# Designing a minibinder against a SixA family phosphatase

The target was a SixA phosphatase family protein from Gleimia hominis, and the sequence used may represent just one domain of it.

Target sequence: MRVVLMRHGEANWGYHDLGRPLTTMGMQQAGFAARHIARYVTEPLLLTSPAARAQQSAQIIAVELGVEPIVMNEIYYGDEDDLCRLVTSFTDPQIVVVGHMPTVLAAAENLVTDEESHRVRAVGGAPATHWIIDRAPNSPTRSGTLVAAGAPTLS

The site in question had a basic pocket, lined by the target's R7, R20 and R53 along with H8 and H100. Around it lay a stretch carrying W13, H16 and D17, and another carrying Y76 and Y77 among the acidic E74, D79 and D82.

The binder was a 67-residue miniprotein with a helix followed by strands and a short tail.

Starting sequence: HISEEELQKRIEKFQERLKEEILDDLNVDSAKVVVYRDNEGKLRLNIQIKKGGEVREIDYPLEVKEP

Modelled complex:
Amino acid sequence: MRVVLMRHGEANWGYHDLGRPLTTMGMQQAGFAARHIARYVTEPLLLTSPAARAQQSAQIIAVELGVEPIVMNEIYYGDEDDLCRLVTSFTDPQIVVVGHMPTVLAAAENLVTDEESHRVRAVGGAPATHWIIDRAPNSPTRSGTLVAAGAPTLS
Amino acid sequence: HISEEELQKRIEKFQERLKEEILDDLNVDSAKVVVYRDNEGKLRLNIQIKKGGEVREIDYPLEVKEP
Repeated sequence: MRVVLMRHGEANWGYHDLGRPLTTMGMQQAGFAARHIARYVTEPLLLTSPAARAQQSAQIIAVELGVEPIVMNEIYYGDEDDLCRLVTSFTDPQIVVVGHMPTVLAAAENLVTDEESHRVRAVGGAPATHWIIDRAPNSPTRSGTLVAAGAPTLS
Repeated sequence: HISEEELQKRIEKFQERLKEEILDDLNVDSAKVVVYRDNEGKLRLNIQIKKGGEVREIDYPLEVKEP
């Protein structure tokens, strides 16, 4: 199975944390991420945090891939162990998750081998950073391979 | 069904995760995130942020019940 873990794009101030929206730059970052992700998946299961910034990022991906996002509250409220359990509970061959730092990074590290976890962390955690990981279904944690990663650069 | 001890650990991890994201996203000087129970036992989220010597506080109910 292929798992994509992505942090939402840059977000603005808001009255509630759940309601904080993407900035214009955040929308551009999510667009770059969506186009990069599209090189590695076709019609994936698309999951998102309930936060507006995550749903907006997921909607940009949804348009690019022709799928509909599904809101999963535990992507916002849970930890990295919850996120790993969530993605491994599905039998879908390709899953894209839009979530938050540090949880998406920690989950990515937990899905790959010890050797690969160094490469995962080296990508950093800037907005719209994403990790594309291949793993065998029903495999243990720390057994996957980092296929690709991206971070929209501004430099 | 989880124990009260396990629920408390999950709450503390959630508080720390949200604090780190706020610090990163909003470029504020500090953030404090507290989940607590009100007088009716319902979970609430309190967020205090500090920027330029000013403190702002937001307090609202958690809309999702713990399992």

All structures and changes in binding described here came from computation, with nothing measured in the lab. In each round, a script applied one or two mutations to the incumbent, the best design so far, and the variant took over only if it was predicted to do better. Mutations always refer to the binder.

## The binder's helix, strands and loops

Round 1 combined D25E in helix 1 with Y60S in strand 3, and the result was a predicted loss. One mutation lengthened an acidic side chain, while the other replaced an aromatic ring with a small polar group. Neither the starting design nor the variant could be placed reliably on the target, so there were no contacts to explain the difference.

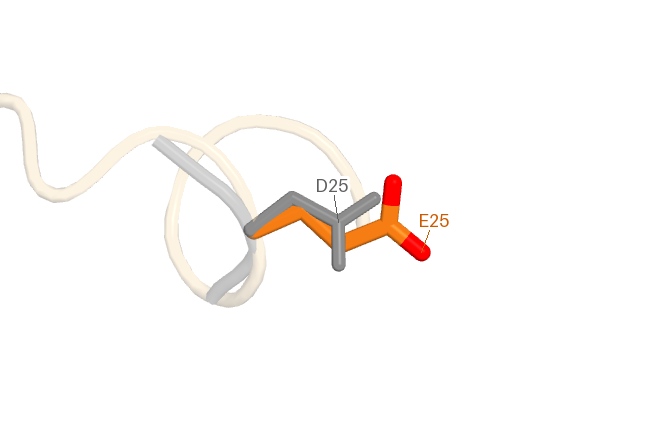
D25E, with the old binder overlaid on the new pose and no target residue near enough to show; close-ups use gray for the old side chain, orange for the new and blue for the target. Throughout, dashed lines are the polar contacts of just the one model drawn; the text counts only contacts that most of the models share.

In round 2, R10T in helix 1 and L26V in a loop were together expected to reduce affinity. Threonine branches close to the backbone and generally suits a helix less well than arginine, but with the binding mode still uncertain, that was only a possible reason.

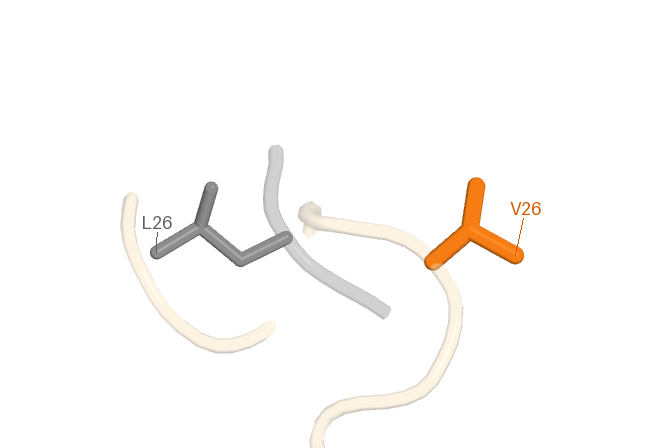
L26V, with the old binder superimposed on the new pose and no target residue within drawing range.

Round 3 paired F14V in helix 1 with K51F in strand 2 and was predicted to be harmful. The binder gave up an aromatic ring in one place and acquired one in another. No dependable complex emerged to show which mattered.

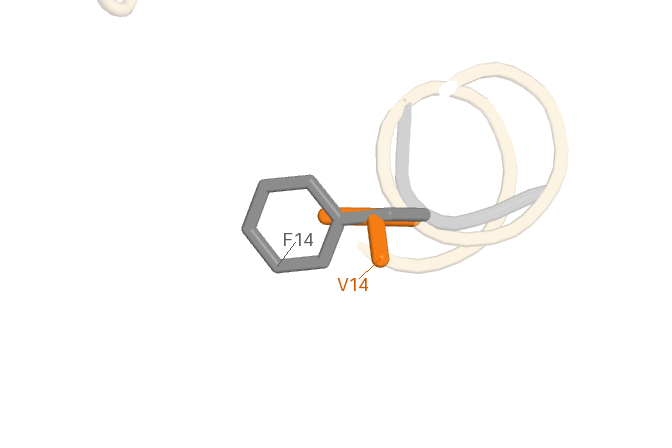
F14V, with the old binder laid over the new pose and no target residue close enough to appear.

R10N in helix 1 and V64S in the tail made up round 4, whose variant was expected to be a weaker binder. It lost a positive charge and a small hydrophobic group, and again offered no trustworthy contacts to interpret. The starting design remained the incumbent.

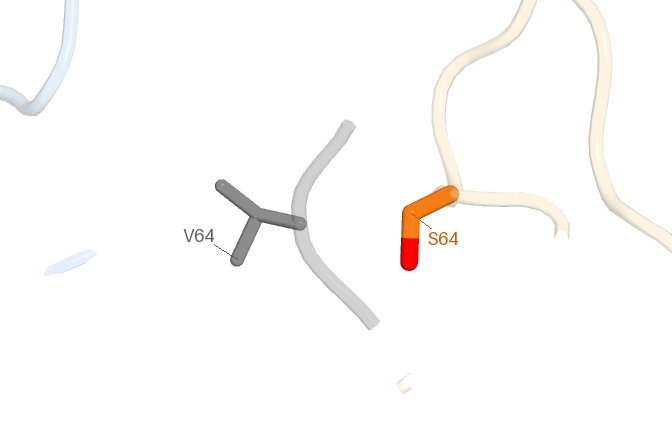
V64S, with the old binder aligned to the new pose and no target residue nearby to draw.

## Around the target's D17

Round 5 brought I49V in strand 2 and Y60E in strand 3, a pair expected to enhance affinity. The binder now had a defined position on the target. Its V49 rested against the target's W13, while its E60 lay against the target's H16 and hydrogen-bonded to the backbone of the neighboring D17.

A carboxylate is a good acceptor for a backbone NH, which may explain how glutamate could suit a spot beside an acidic residue. The mutations arrived together, however, so neither could take sole credit. Both were carried forward.

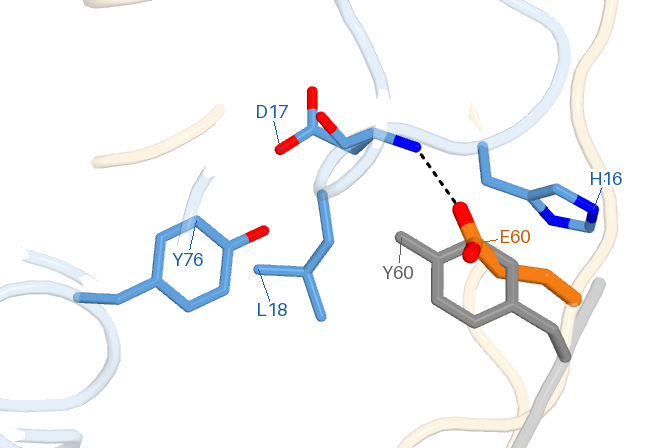
Y60E beside the target's H16, D17, L18 and Y76.

Round 6 introduced L18K in helix 1 and K65V in the tail, for a large predicted gain. The binder's L18 had only grazed the target's D17 and Y76, whereas K18 formed a salt bridge with D17 and a hydrogen bond to Y76, despite sitting near the target's positively charged R53. In the tail, K65 had hardly reached the target's N73, but V65 settled against both N73 and Y77.

Some contacts were given up: the binder's K13 lost its salt bridge to target D79, its E21 a hydrogen bond to target H8, and its L26 the packing against target R20. Meanwhile, binder E60 and L62 gained packing against target D17 and Y77, respectively. Plausibly each new side chain matched its surroundings better, though their shares could not be separated. This variant became the incumbent.

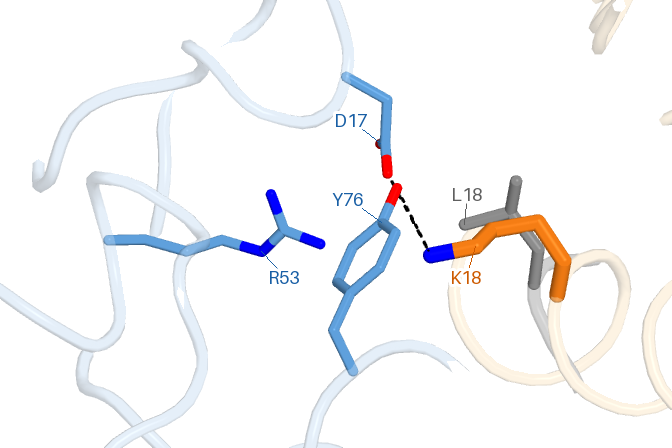
L18K among the target's D17, R53 and Y76.

## Helix 1 and the basic pocket

Round 7 tried I22L and D24K, both in helix 1, and was predicted to be harmful. Position 22 skimmed the target's D17 and R20 with either side chain. The binder's D24, though, had formed a salt bridge with the target's R7, and K24 merely brushed R7 and M101. Reversing a charge beside an arginine seemed the likelier cause. The return of the binder's K13 and L26 contacts did not make up the difference, and the pair was dropped.

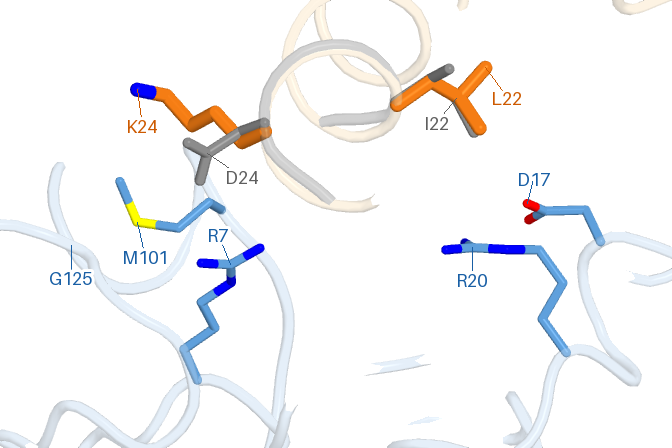
D24K and I22L with the target's R7, D17, R20, M101 and G125.

Round 8 made the single mutation D25N, which was expected to reduce affinity sharply. From helix 1, D25 had formed salt bridges with the target's R7, R20 and R53, and had also pressed against R20. With asparagine there, the binder could no longer be positioned with confidence.

Asparagine is about the same size as aspartate but neutral, so the result pointed to the charge as the important feature. Charge may not have been the whole story, since D25E preserved it in the predicted loss of round 1, although that variant had a second mutation and no settled binding mode.

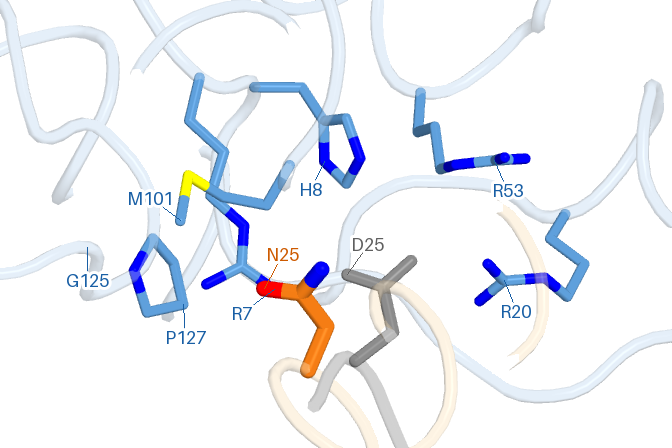
D25N, with the variant overlaid on the earlier design's pose, near target residues including R7, H8, R20 and R53.

In round 9, E20L in helix 1 and L45P in strand 2 produced a large predicted loss. The binder's E20 had leaned on the target's P102, which L20 scarcely reached, and P45 lost the faint contact that L45 had made with target Y76. Binder I58 and L62 also came away from target Y15 and Y77. Proline lacks the backbone NH used in strand pairing, so a distorted sheet was a reasonable suspect, but E20L could have contributed too.

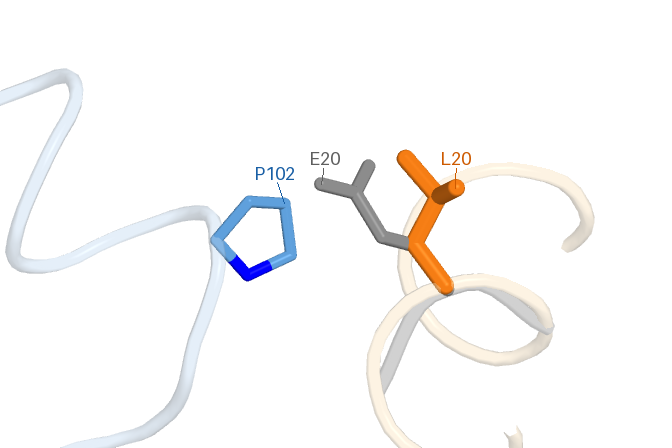
E20L next to the target's P102.

Round 10 combined R17S in helix 1 with E63K in the tail, giving what was expected to be a much weaker binder. The binder's R17 had hydrogen-bonded to the backbone of the target's Y77 and G78 while lying along D79 and P102. Serine kept only the P102 contact, presumably being too short for the rest.

The new K63 packed against target Y77 and the binder's K13 found salt bridges with target D79 and E80, while its K18 lost the hydrogen bond to target Y76. Losing the arginine was the more obvious explanation, though it was not tested alone. The round 6 design stayed in place.

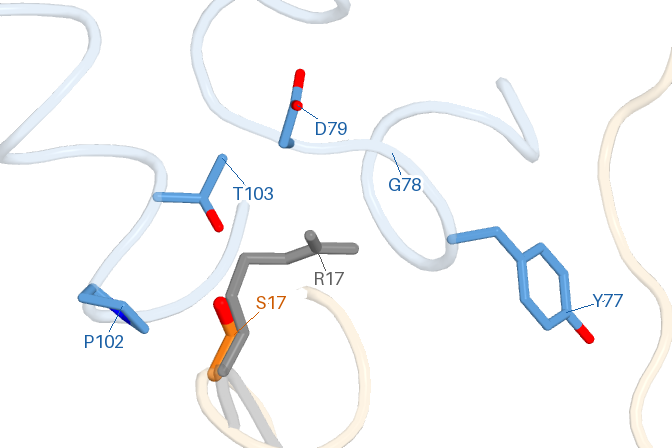
R17S with the target's Y77, G78, D79, P102 and T103.

## The strands, the tail and the aromatic rim

Round 11 put E60K in strand 3 and E63Y in the tail, and was predicted to be very harmful. The binder's E60 had nestled against the target's H16 and D17 and bonded to the D17 backbone, while E63 had only light contact with target N73 and Y77. The variant had no reliable placement. A lysine side chain cannot accept a hydrogen bond as glutamate does, which offered one likely reason.

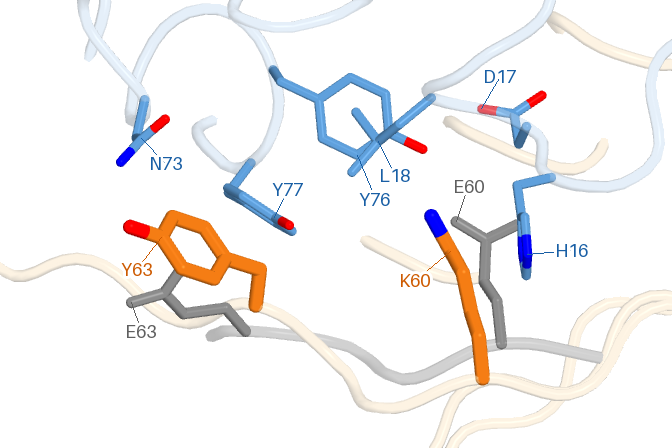
E60K and E63Y with the target's H16, D17, L18, N73, Y76 and Y77.

F14Y and E60Y followed in round 12, with another large predicted loss. In the incumbent, F14 of helix 1 had sat against the target's Y77; in the variant, the whole binding mode became uncertain. The added hydroxyl at position 14 may have been unwelcome. Still, this round and the previous one both removed E60, and a defined complex had first appeared when E60 arrived. Together, these results suggested that the glutamate helped anchor strand 3.

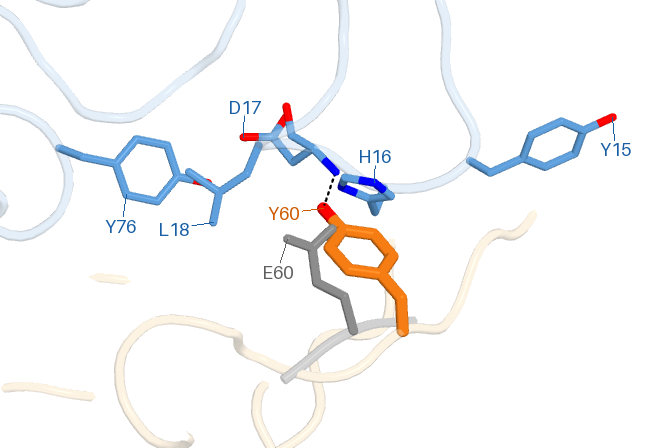
E60Y near the target's Y15, H16, D17, L18 and Y76.

Round 13 paired V49L in strand 2 with R56V in strand 3 and was expected to reduce affinity. Leucine at position 49 met the target's W13 just as valine had. The binder's R56 had also lain against W13, but V56 made no lasting contact with the target. Arginine's long chain and flat, charged tip suit a tryptophan ring, so its removal was the more plausible cost. Neither mutation was kept from this round.

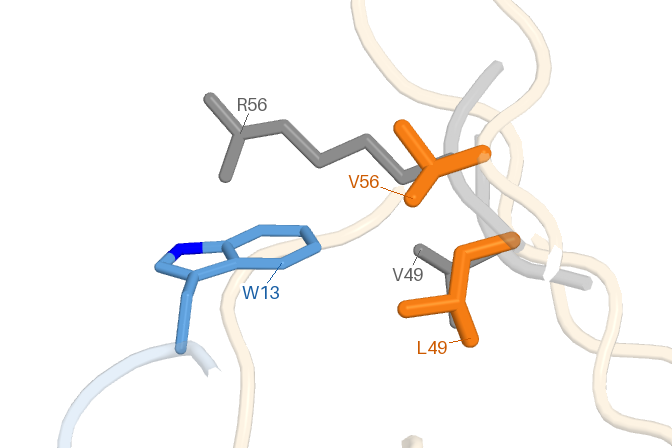
V49L and R56V beside the target's W13.

In round 14, L45A in strand 2 and E63M in the tail were predicted to be strongly harmful. M63 packed against the target's N73 and Y77 more closely than glutamate had, but A45 lost leucine's glancing contact with target Y76. Elsewhere, binder F14 parted from target Y77, and binder I47 from target D17. The binder's E60 gained a hydrogen bond to target Y76 but came close to the negative charge of D17.

Both replacements of L45 had now coincided with lost packing at other positions, hinting that this leucine supported the binder's shape from within. Every variant that replaced E63 had also fared badly, however, so the blame remained unsettled.

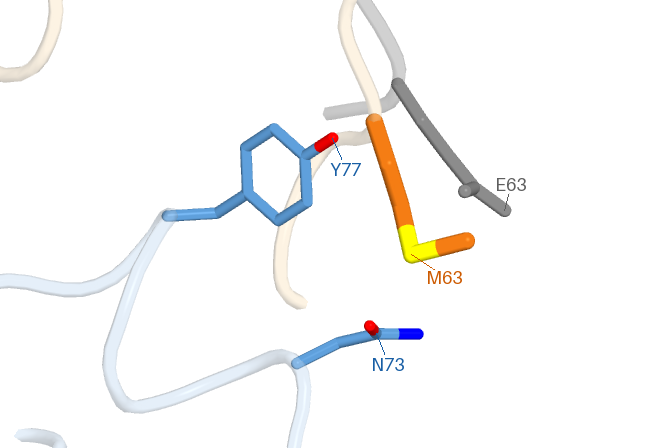
E63M with the target's N73 and Y77.

Round 15 changed only L62F, in the loop after strand 3, and yielded a predicted gain. Both side chains rested on the target's Y77, but phenylalanine's broad ring probably made a better partner for the tyrosine. The binder's K13 also regained its salt bridge to target D79 and its L26 returned to target R20, while its K18 lost the hydrogen bond to target Y76. The K13 and L26 contacts had appeared in losing variants too, so they were no sure sign of improvement. F62 joined the incumbent.

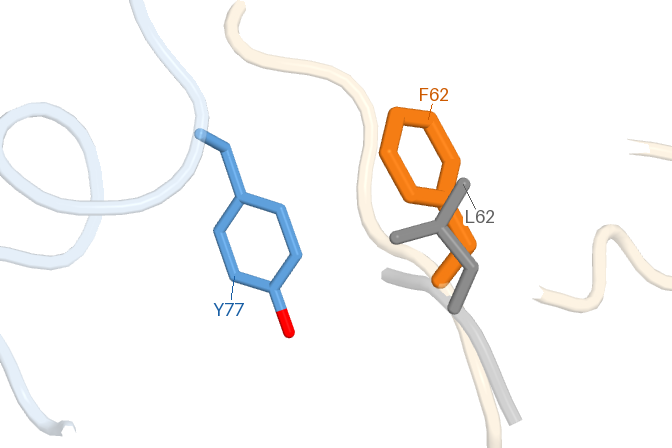
L62F next to the target's Y77.

Round 16 combined V49L in strand 2 with I58A in strand 3, and the variant was expected to be a stronger binder. Position 49 stayed against the target's W13. The binder's I58 had touched both W13 and H16 of the target, whereas A58 kept only H16.

Farther along, the backbone of binder P61 gained a hydrogen bond to target Y77, and binder E63 closed onto target N73. The smaller residue may have let strand 3 and the tail settle differently, offsetting some lost packing by the binder's K13 and K18 and a closer approach of its E60 to the like-charged target D17. Both mutations were carried forward. Since L49 was acceptable here, R56V looked the likelier source of the predicted loss in round 13.

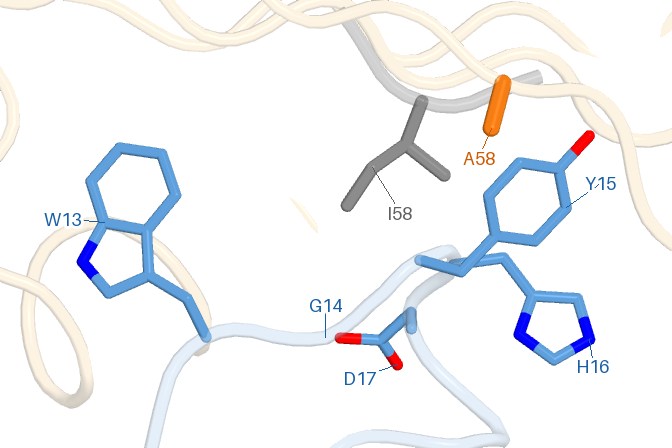
I58A alongside the target's W13, G14, Y15, H16 and D17.

## The target's H100 and the patch around Y77

Round 17 made E21G in helix 1, which was expected to reduce affinity greatly. The binder's E21 had formed a salt bridge with the target's R53, and had both hydrogen-bonded to and rested against target H100. With glycine, no convincing complex remained. The mutation removed an acid from the basic pocket and put a very flexible residue into a helix, and either effect could have mattered.

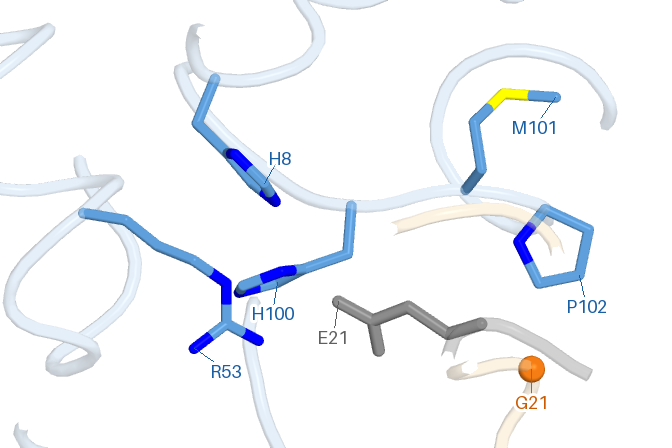
E21G among the target's H8, R53, H100, M101 and P102.

V65R, in the tail, was the sole mutation of round 18 and came out as a predicted loss. By then V65 was tucked against the target's E74, Y77, G78 and D82. Arginine might have seemed a natural partner for those acids, yet it held no consistent contact, and the binder's P61 hydrogen bond and E63 packing disappeared as well. Lysine had also made little contact from this position, suggesting that the spot suited a compact nonpolar group better than a long, charged one. V65 was retained.

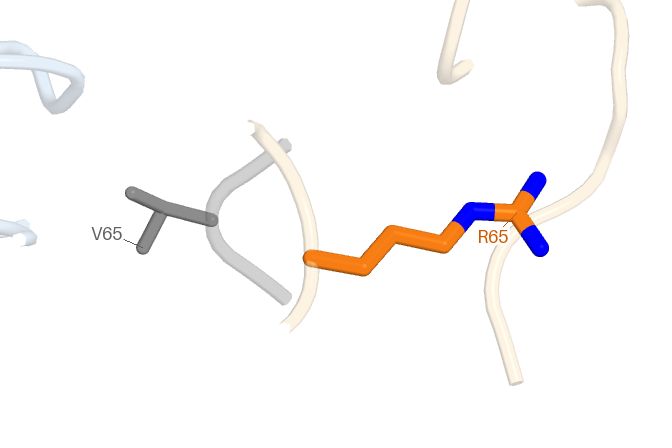
V65R, with the old binder overlaid on the new pose and no target residue close enough to show.

## The whole interface

The best design overall came from round 16. It differed from the start by L18K, I49L, I58A, Y60E, L62F and K65V, had a confidently modelled interface, and was expected to be a much stronger binder than the starting design.

Final sequence: HISEEELQKRIEKFQERKKEEILDDLNVDSAKVVVYRDNEGKLRLNIQLKKGGEVREADEPFEVVEP

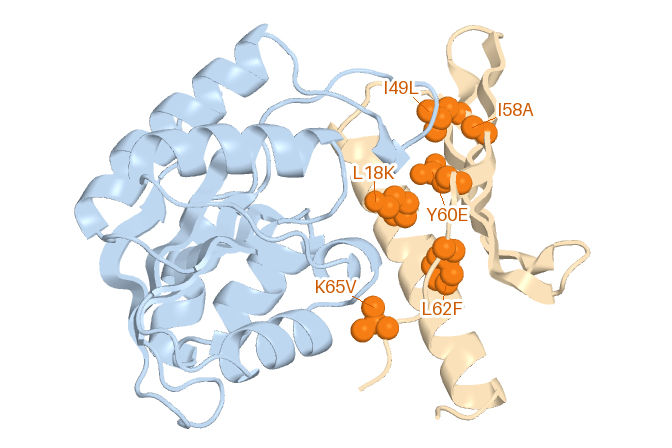
The final complex, with the target in pale blue, the binder in pale orange and the side chains that differ from the start as orange spheres.

Above all, the predictions favored a helix that presented acids to the target's basic pocket. The binder's E21 faced target R53 and H100, and its D25 faced target R7 and R20; single mutations at each caused large predicted losses. Binder D24, paired with target R7, had support from a double mutation. Long basic side chains suited the neighboring helix positions, with binder R17 reaching the backbone of target Y77 and G78, and binder K18 pairing with target D17. The binder's R10 and K13 added salt bridges to target D82 and D79, though their value was never isolated.

Around the rim, the predictions favored covering the target's aromatic rings. Its Y77 was met by the binder's F14, F62 and compact V65, and its W13 by the binder's L26, V28, L49 and R56. In strand 3, the preferred design had a small residue at 58 and a glutamate at 60 that bonded to the backbone of target D17 and L18.

The predictions argued against neutralizing or reversing the pocket-facing acids and against a long positive side chain at binder position 65. Less directly, because the mutations came in pairs, they also disfavored shortening the binder's R17 or R56 and replacing its F14, L45, E60 or E63.